Interviewer: A phenylalanine sits at the end of a strand in our target, an acyl-CoA thioester hydrolase from Sphingomonadales.

The target sequence is: MTLPDGFRFATELRVRFSEVDTQQVVFNPNYLIYADIALTEYLRAIGQPVTDPMSGDTANMYAVRSEVDFRASARFDDVLTLATRTERIGRSSFTVLIAMLRDAERIADVRMVYVNADPVARKGVPLPPRFVDQILAYETTPPERG

The starting minibinder, of 74 residues, is: GVKYSYRAKKNDQEEELEYVRKNGKIFLVLTEKYGDEETTKRKEVTEEELDEFLLKKGKNPAELVAAIKEMLNS

Predicted complex (target, then binder):
């Protein structure tokens, strides 16, 4: 399977009964669950497995924005390919783009913005340098900086 | 304070949903757009109310969106 231009990583999932309405169409918020699954597997691939959510480089990363652009609806028993990349790296934030495909059809795009934050001060702090290096080493299309 | 926003778009339909924690209070807002028509729902809830709800529903973005929508309709 050929991934969309700019994507190196993808993972797959099959739409399950609990994720669809009575017309067998996926409930819109479940696309964010798919994005979270994709992000978790993407982080594993770059060397940042989330085996203990209370520790490690990603322990204090918070979603601050999610954007979903629908092109088509997923249905029960569809197999979705979740192509995932880091689109942008800022000082304390990064943006992940998930392109969701059924076969070759791009059915949705999800963008997630995460901020690395000090939970006590409730302020953004710089992304860990190791985390940034792992993204840069993994991605074949460089994330936008700044 | 802590904030989160969500936007979903399909053709000429768009929704935006957000919560903002400030001074022990949460401001929940849902804006829906259908072509040229726009509606907004707003609800102020306590931080305790939202935290208790999220304890039952979780804290990832999908659960945040679902929780906000459920609280706006209660």
């Amino acid at each position: 399977m050929t991934l969309p231009d700019g994507f190196r990583f993808a993972t797959e999932l099959r739409v399950r009964f609990s994720e669809v309405d009575t017309q067998q169409v996926v409930f819109n918020p479940n696309y964010l669950i798919y994005a979270d699954i994709a992000l978790t597997e993407y982080l594993r691939a770059i060397g940042q497995p989330v085996t203990d959510p209370m520790s490690g480089d990603t322990a204090n990363m918070y979603a601050v924005r999610s954007e979903v652009d629908f092109r088509a609806s997923a249905r029960f028993d569809d197999v979705l390919t979740l192509a995932t990349r880091t689109e942008r790296i800022g000082r304390s934030s990064f943006t992940v783009l998930i392109a969701m495909l059924r076969d070759a059809e791009r059915i949705a795009d999800v963008r997630m913005v995460y901020v690395n934050a000090d939970p006590v001060a409730r302020k953004g702090v710089p992304l860990p340098p190791r985390f940034v290096d792992q993204i840069l080493a993994y991605e074949t299309t460089p994330p936008e900086r700044g | 304070g802590v904030k989160y926003s969500y936007r979903a778009k399909k053709n000429d339909q768009e929704e935006e949903l957000e919560y903002v924690r400030k001074n022990g209070k949460i401001f929940l807002v849902l804006t829906e757009k259908y072509g040229d028509e726009e509606t907004t729902k707003r609800k102020e809830v306590t931080e305790e109310e939202l935290d208790e709800f999220l304890l039952k529903k979780g804290k990832n973005p999908a659960e945040l969106v679902a929780a906000i929508k459920e609280m706006l309709n209660s």

How do they meet?

Designer: All structures and binding effects here are computed predictions, not experimental measurements. The binder's first strand pairs, backbone to backbone, with the target strand from V64 to that phenylalanine, F70. The binder's second helix rests against target L32, I33, A63 and M112.

Interviewer: The first candidate changes the binder from A to Q at position 8 and P to F at position 61. What happens?

Designer: Binder A8 grazes target V68 and F70, while P61 rests on target A63 and M112. Predicted affinity is much lower than the start's, and no reliable pose emerges. Either larger side chain might crowd the interface.

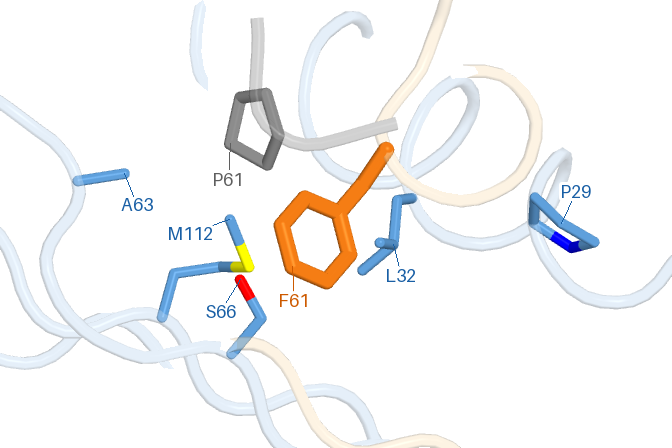
P to F at position 61, overlaid on the earlier pose near target L32, A63 and M112, with the old side chain gray, the new orange and target residues blue. The close-ups each come from a single predicted structure, whose polar contacts are dashed; the text counts only contacts that most of the models share.

Interviewer: What about A to S at position 8 and K to Q at position 9?

Designer: Beside A8's light contact, binder K9 makes backbone hydrogen bonds with target V68 and F70. The pair is expected to hurt badly, leaving the binder's placement uncertain. Both replacements can still form backbone bonds, so the contacts don't explain this.

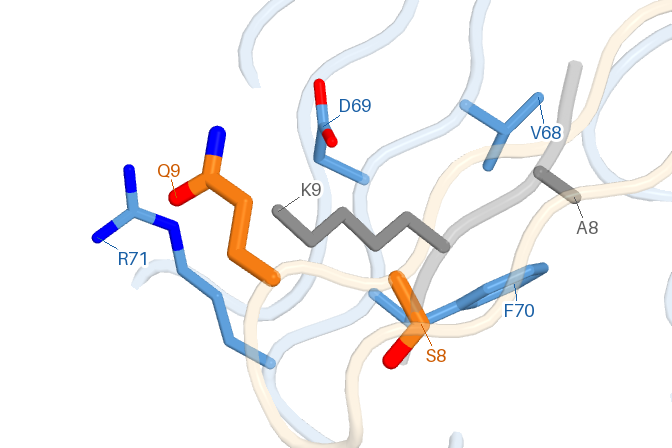
A to S at position 8 and K to Q at position 9, overlaid on the earlier pose near target V68 and F70.

Interviewer: And S to R at position 5 with A to R at position 62?

Designer: Binder S5 pairs with target V64 and S66 and hydrogen bonds to R65; binder A62 lies against target L32 and I33. This is predicted to be strongly deleterious. Binder R5 keeps the pairing but brings positive charge near target R65, while R62 meets target P29 and I33 and bonds to N30. Charge repulsion may contribute, though neither change is isolated.

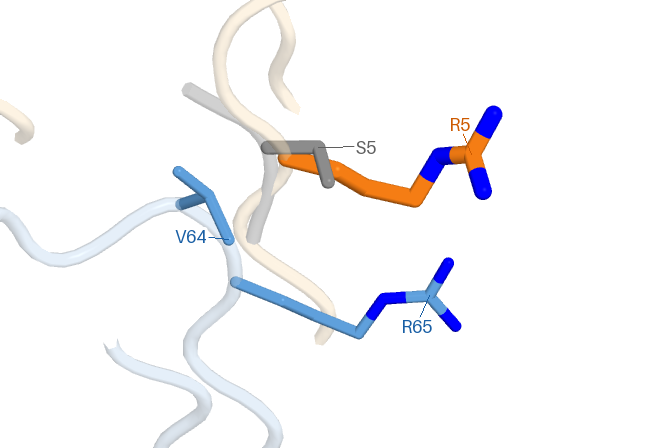
S to R at position 5, with target V64 and R65.

Interviewer: Next, R to S at position 7 and K to I at position 10?

Designer: Binder R7 pairs with the target strand and forms salt bridges to its E67 and D69. Binder K10 leans on target F70 and bonds to S73. Predicted affinity is far lower, with no dependable pose. Losing those side-chain bonds is a plausible cause.

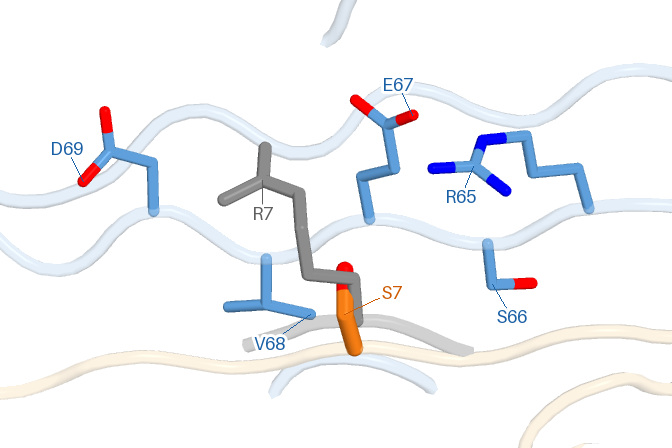
R to S at position 7, with target R65, E67 and D69.

Interviewer: Take V to Q at position 2, A to F at position 8, K to W at position 9 and K to Y at position 10.

Designer: Binder V2 has no lasting contact; the others lie around target F70. The set is expected to reduce affinity sharply. The binding arrangement is unresolved, and consecutive aromatic rings may be too bulky here.

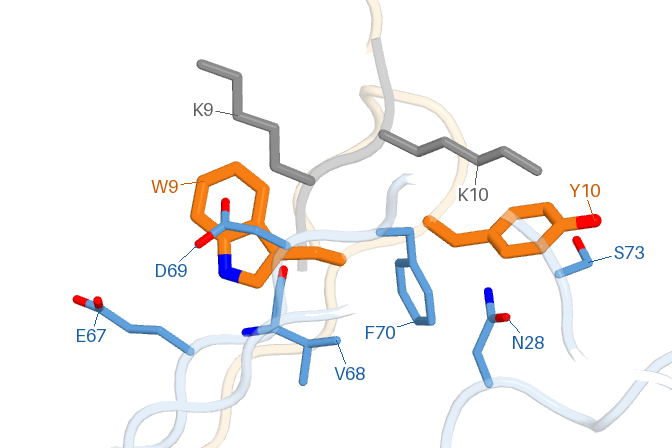
K to W at position 9 and K to Y at position 10, overlaid on the earlier pose near target D69, F70 and S73.

Interviewer: How about V to I at position 2, Y to L at position 4, E to D at position 16 and V to L at position 65?

Designer: Binder Y4 lies across target A63, V64 and R65 and hydrogen bonds to S66. Binder E16 brushes target R65, V65 touches target L32, and V2 is unengaged. Predicted affinity is much lower, without a trustworthy pose. Removing the tyrosine's ring and hydroxyl is one suspect.

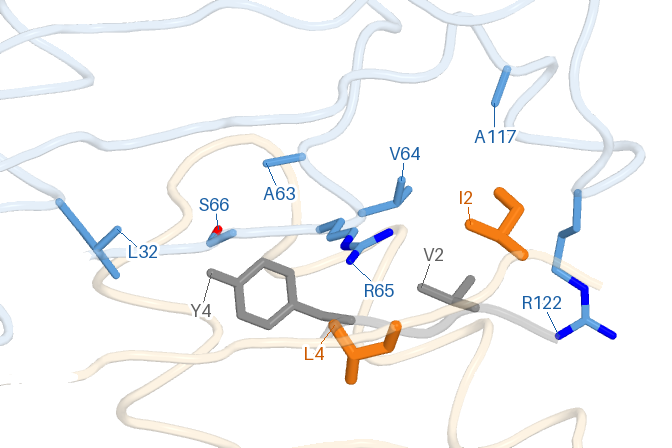
Y to L at position 4 and V to I at position 2, with target A63 through S66.

Interviewer: Then K to F at position 3, Y to S at position 4, S to Y at position 5 and P to Y at position 61?

Designer: Binder K3 skims target V64, while Y4, S5 and P61 cover target A63 through S66. These changes are expected to hurt greatly. No pose is convincing; reshuffling large and small side chains probably spoils the fit.

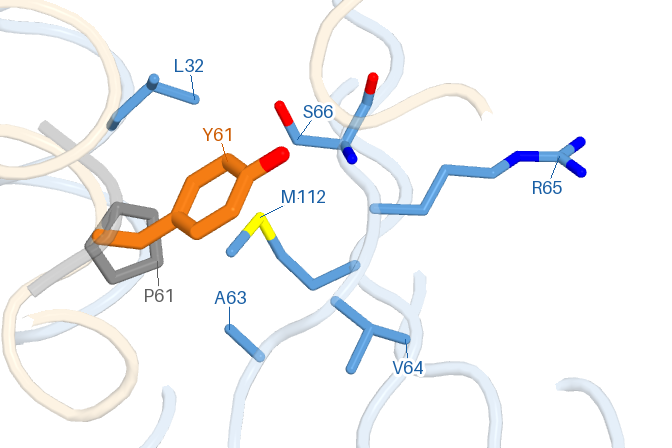
P to Y at position 61, with target L32, A63 and M112.

Interviewer: What of K to E at position 3 and Y to V at position 4?

Designer: Binder K3 only skims the target strand that Y4 contacts broadly. The result is predicted to be highly deleterious, with no clear pose. Valine generally suits strands, so I suspect the lost tyrosine contacts, although the charge reversal could also matter.

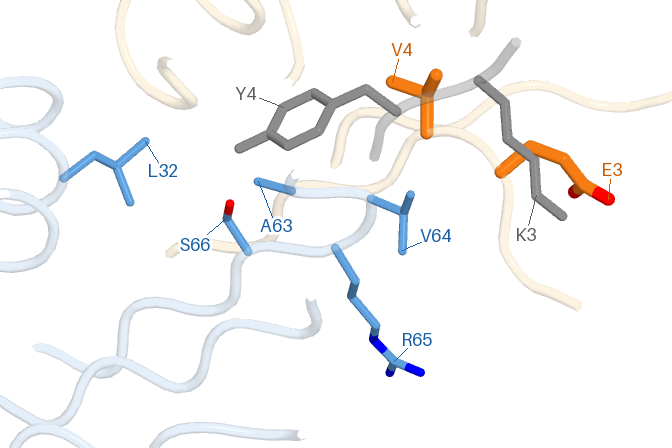
Y to V at position 4 and K to E at position 3, with target A63 through S66.

Interviewer: Consider Y to F at position 4, R to Q at position 7, A to L at position 8 and A to P at position 62.

Designer: Binder Y4 bonds to target S66, R7 bridges to target E67 and D69, A8 grazes target V68 and F70, and A62 meets target L32 and I33. Predicted affinity is far lower, and placement is doubtful. The missing hydroxyl and charge could both contribute.

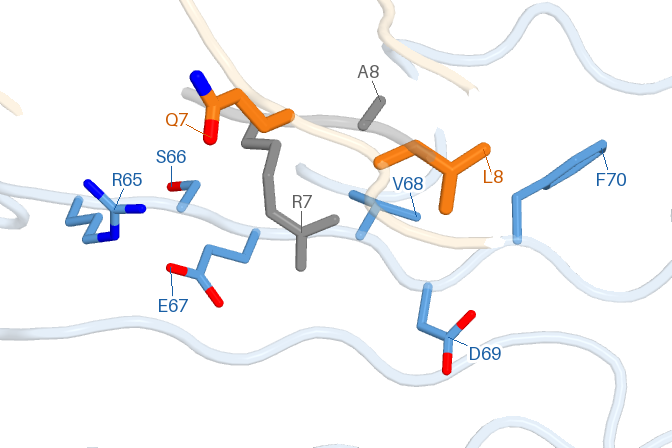
R to Q at position 7 and A to L at position 8, with target E67 through F70.

Interviewer: And Y to M at position 4, K to V at position 9, E to K at position 16 and P to K at position 61?

Designer: The old residues line the target strand, with P61 also against target M112. This combination is expected to reduce affinity greatly and yields no credible pose. Lysine may be poorly suited to the proline's nonpolar surroundings.

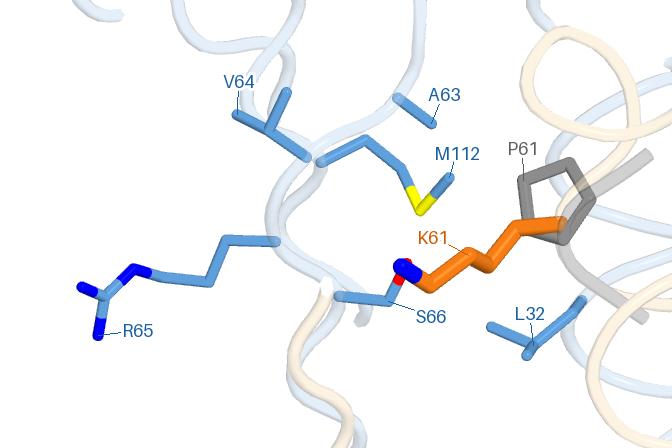
P to K at position 61, with target L32, A63 and M112.

Interviewer: What about K to R at position 10, V to I at position 20, N to S at position 60 and A to F at position 62?

Designer: Binder K10 contacts target F70 and S73, N60 brushes target D36, A62 meets target L32 and I33, and V20 has no stable contact. Predicted affinity is higher, making this the current lead. Binder R10 keeps the lysine's partners and adds a hydrogen bond to target N28, while F62 covers target P29 and I33. Binder I20 and S60 make no lasting contact. The added bond and larger nonpolar surface are likely contributors, but their effects cannot be separated.

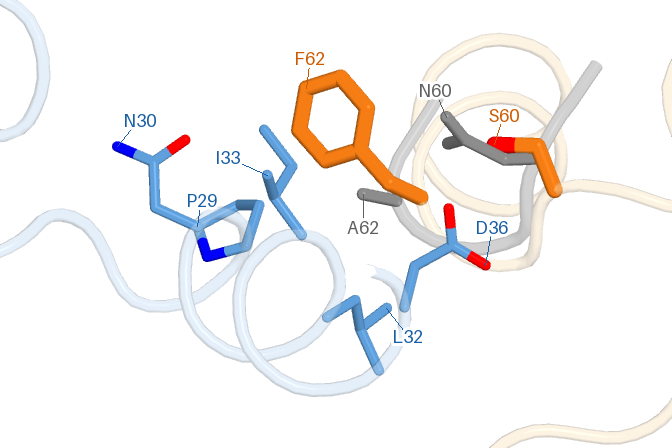
A to F at position 62 and N to S at position 60, with target P29, I33 and D36.

Interviewer: On that background, K to I at position 3 and A to M at position 66?

Designer: Binder K3 lightly touches target A63 and V64; A66 has no regular partner. The pair is expected to help and is carried forward. Binder I3 remains marginal, M66 reaches target P29, and binder K59 gains hydrogen bonds to the backbone of target T58 and M61. Methionine may extend the nonpolar patch, while isoleucine may steady the strand.

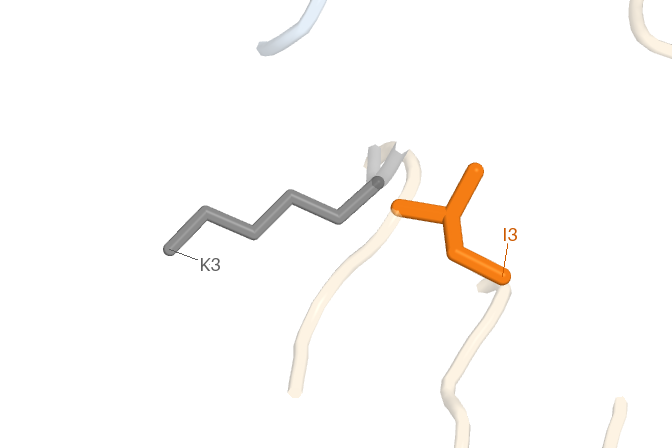
K to I at position 3, with no target residue close enough to draw.

Interviewer: Now Y to H at position 6, A to P at position 8, F to H at position 62 and K to R at position 69?

Designer: Binder Y6 rests on target L32 and S66, and F62 on target P29, L32 and I33. Binder A8 grazes target V68 and F70, as K69 does target P29. Predicted affinity is much lower, with no reliable pose. Proline may disrupt the strand, and histidines may be too polar for this patch.

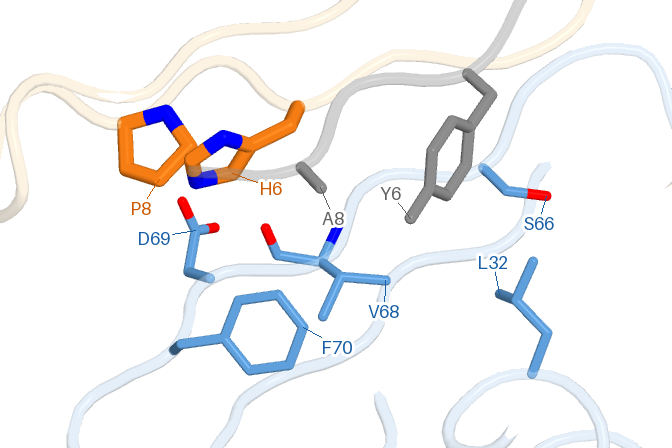
Y to H at position 6 and A to P at position 8, overlaid on the earlier pose near target L32, S66 and V68.

Interviewer: Suppose E to T at position 16, F to W at position 62, L to V at position 64 and K to P at position 69.

Designer: Binder F62 sits on the target helix, while E16, L64 and K69 brush target R65, A63 and P29, respectively. This is predicted to be severely deleterious. None of the replacements holds a contact, and bonds to target D69, S73 and M61 disappear elsewhere. Tryptophan's bulk or a proline in the helix could be responsible.

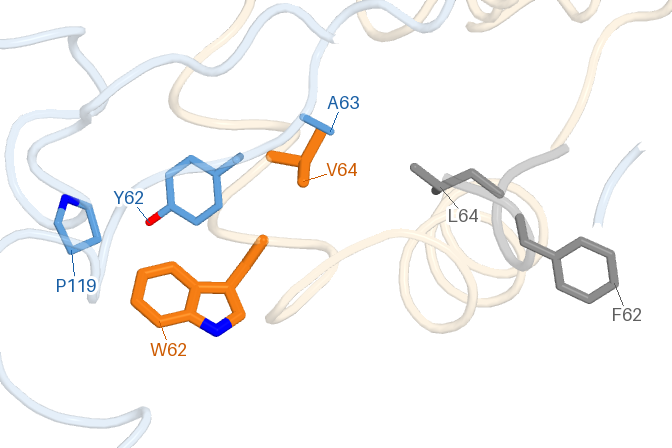
F to W at position 62 and L to V at position 64, with the old binder overlaid on the new pose near target Y62, A63 and P119.

Interviewer: How do I to F at position 3, P to H at position 61, F to A at position 62 and M to I at position 66 fare?

Designer: Binder I3 skims target A63 and V64, P61 meets target L32, A63 and M112, and F62 and M66 share target P29. The set is expected to hurt. Binder H61 contacts a broader area, including target Y114, F3 stays peripheral, and I66 retains target P29. However, binder A62 reaches only target L32 and I33, and binder K59 loses its bonds to the target backbone. Those losses may outweigh the gains.

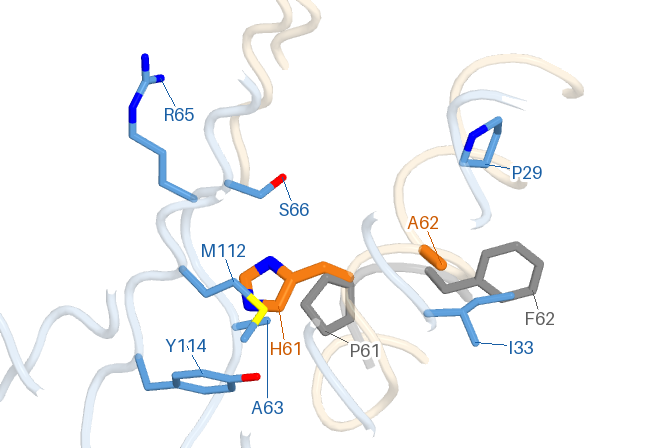
P to H at position 61 and F to A at position 62, with target P29, I33, M112 and Y114.

Interviewer: And T to V at position 40, F to L at position 53, K to Q at position 57 and E to S at position 63?

Designer: None of the old residues consistently touches the target. The candidate is predicted to be beneficial and becomes the current lead. The replacements make no steady contact either. Elsewhere, binder E47 forms a salt bridge with target R122, binder R21 leans on that same arginine, and Y4 settles against target S66, while hydrogen bonds to target S73, A63 and T58 are lost. The effect seems indirect, and the contacts don't reveal its source.

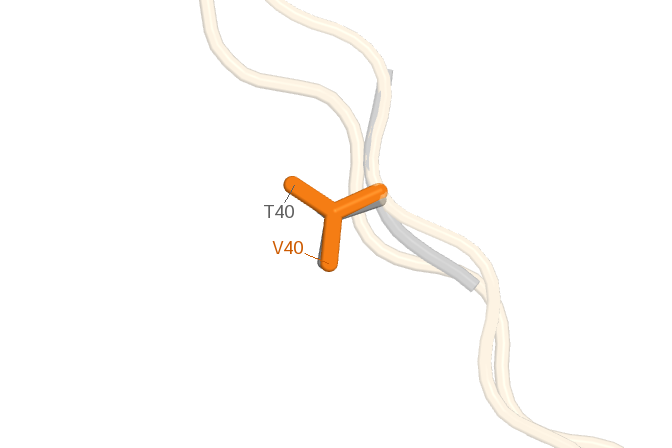
T to V at position 40, with no target residue close enough to draw.

Interviewer: What follows from K to P at position 9, R to N at position 10, F to R at position 62 and M to A at position 66?

Designer: Binder K9 pairs with target V68 and F70, and R10 contacts target N28 and F70. Binder F62 and M66 together cover target F27, P29 and I33. Predicted affinity is far lower. The pose shifts: binder P9 and N10 merely graze target F70 and R71, while binder R62 and A66 disengage. Proline lacks the amide hydrogen used in strand pairing, which probably compounds the lost nonpolar contact.

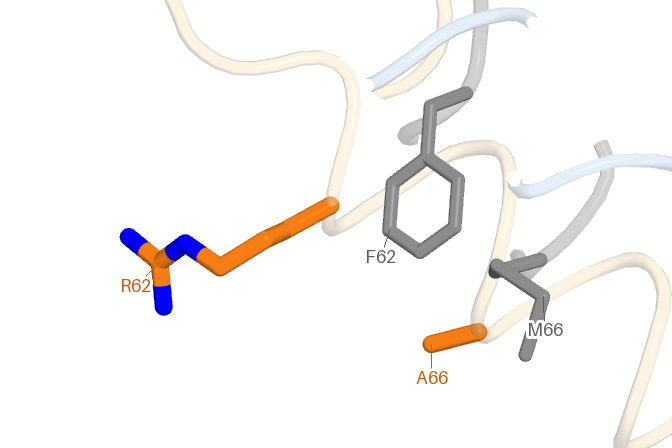
F to R at position 62 and M to A at position 66, with the old binder overlaid on the new pose and no target residue close enough to draw.

Interviewer: And I to V at position 3 with V to P at position 65?

Designer: Binder I3 brushes target V64, and V65 sits against target P29 and L32. This is expected to reduce affinity substantially, so the current lead stands. Binder V3 still brushes target V64, while P65 keeps only target L32. Binder F62 gains target L32, but binder Y4, R21 and P61 lose some packing. Proline plausibly distorts the helix.

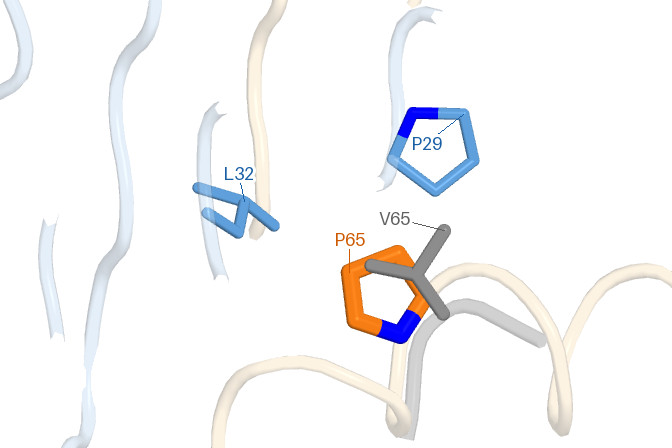
V to P at position 65, with target P29 and L32.

Interviewer: Which design comes out best overall?

Designer: The current lead, with a confidently modelled interface and much higher predicted affinity than the start. It carries I3, R10, I20, V40, L53, Q57, S60, F62, S63 and M66.

Its sequence is: GVIYSYRAKRNDQEEELEYIRKNGKIFLVLTEKYGDEETVKRKEVTEEELDELLLKQGKSPFSLVMAIKEMLNS

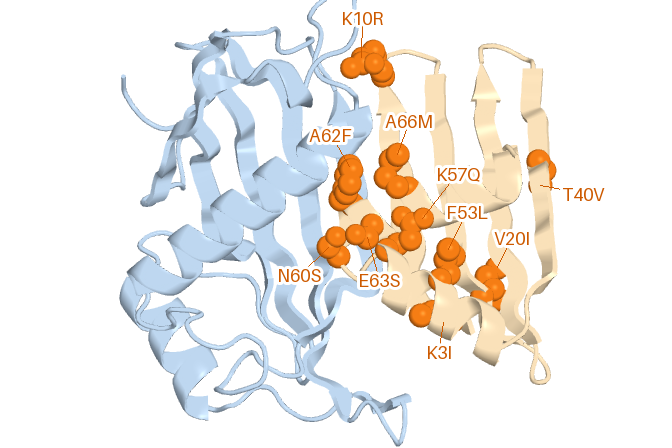
The whole final complex, with the target pale blue, the binder pale orange and side chains that differ from the start as orange spheres.

Interviewer: What does this target want from a binder?

Designer: The predictions favor a strand that pairs with target V64 through F70, using binder positions 5, 7 and 9. Along it, they favor tyrosines at 4 and 6 for packing, a small polar residue at 5 beside target R65, arginine at 7 for target E67 and D69, and a long hydrogen bond donor at 10 for target F70 and N28.

On the binder's second helix, they favor compact proline at 61, phenylalanine at 62, valine at 65 and methionine at 66, covering the target's nonpolar F27, P29, L32, I33 and M112. An acidic residue at binder position 47 complements target R122.

Because the changes come in groups, each preference is an inference. The predictions argue against new prolines within the pairing strand or that helix, positive charge at position 5, replacing Y4, R7 or A8, and putting bulky residues at 61 or polar ones at 62.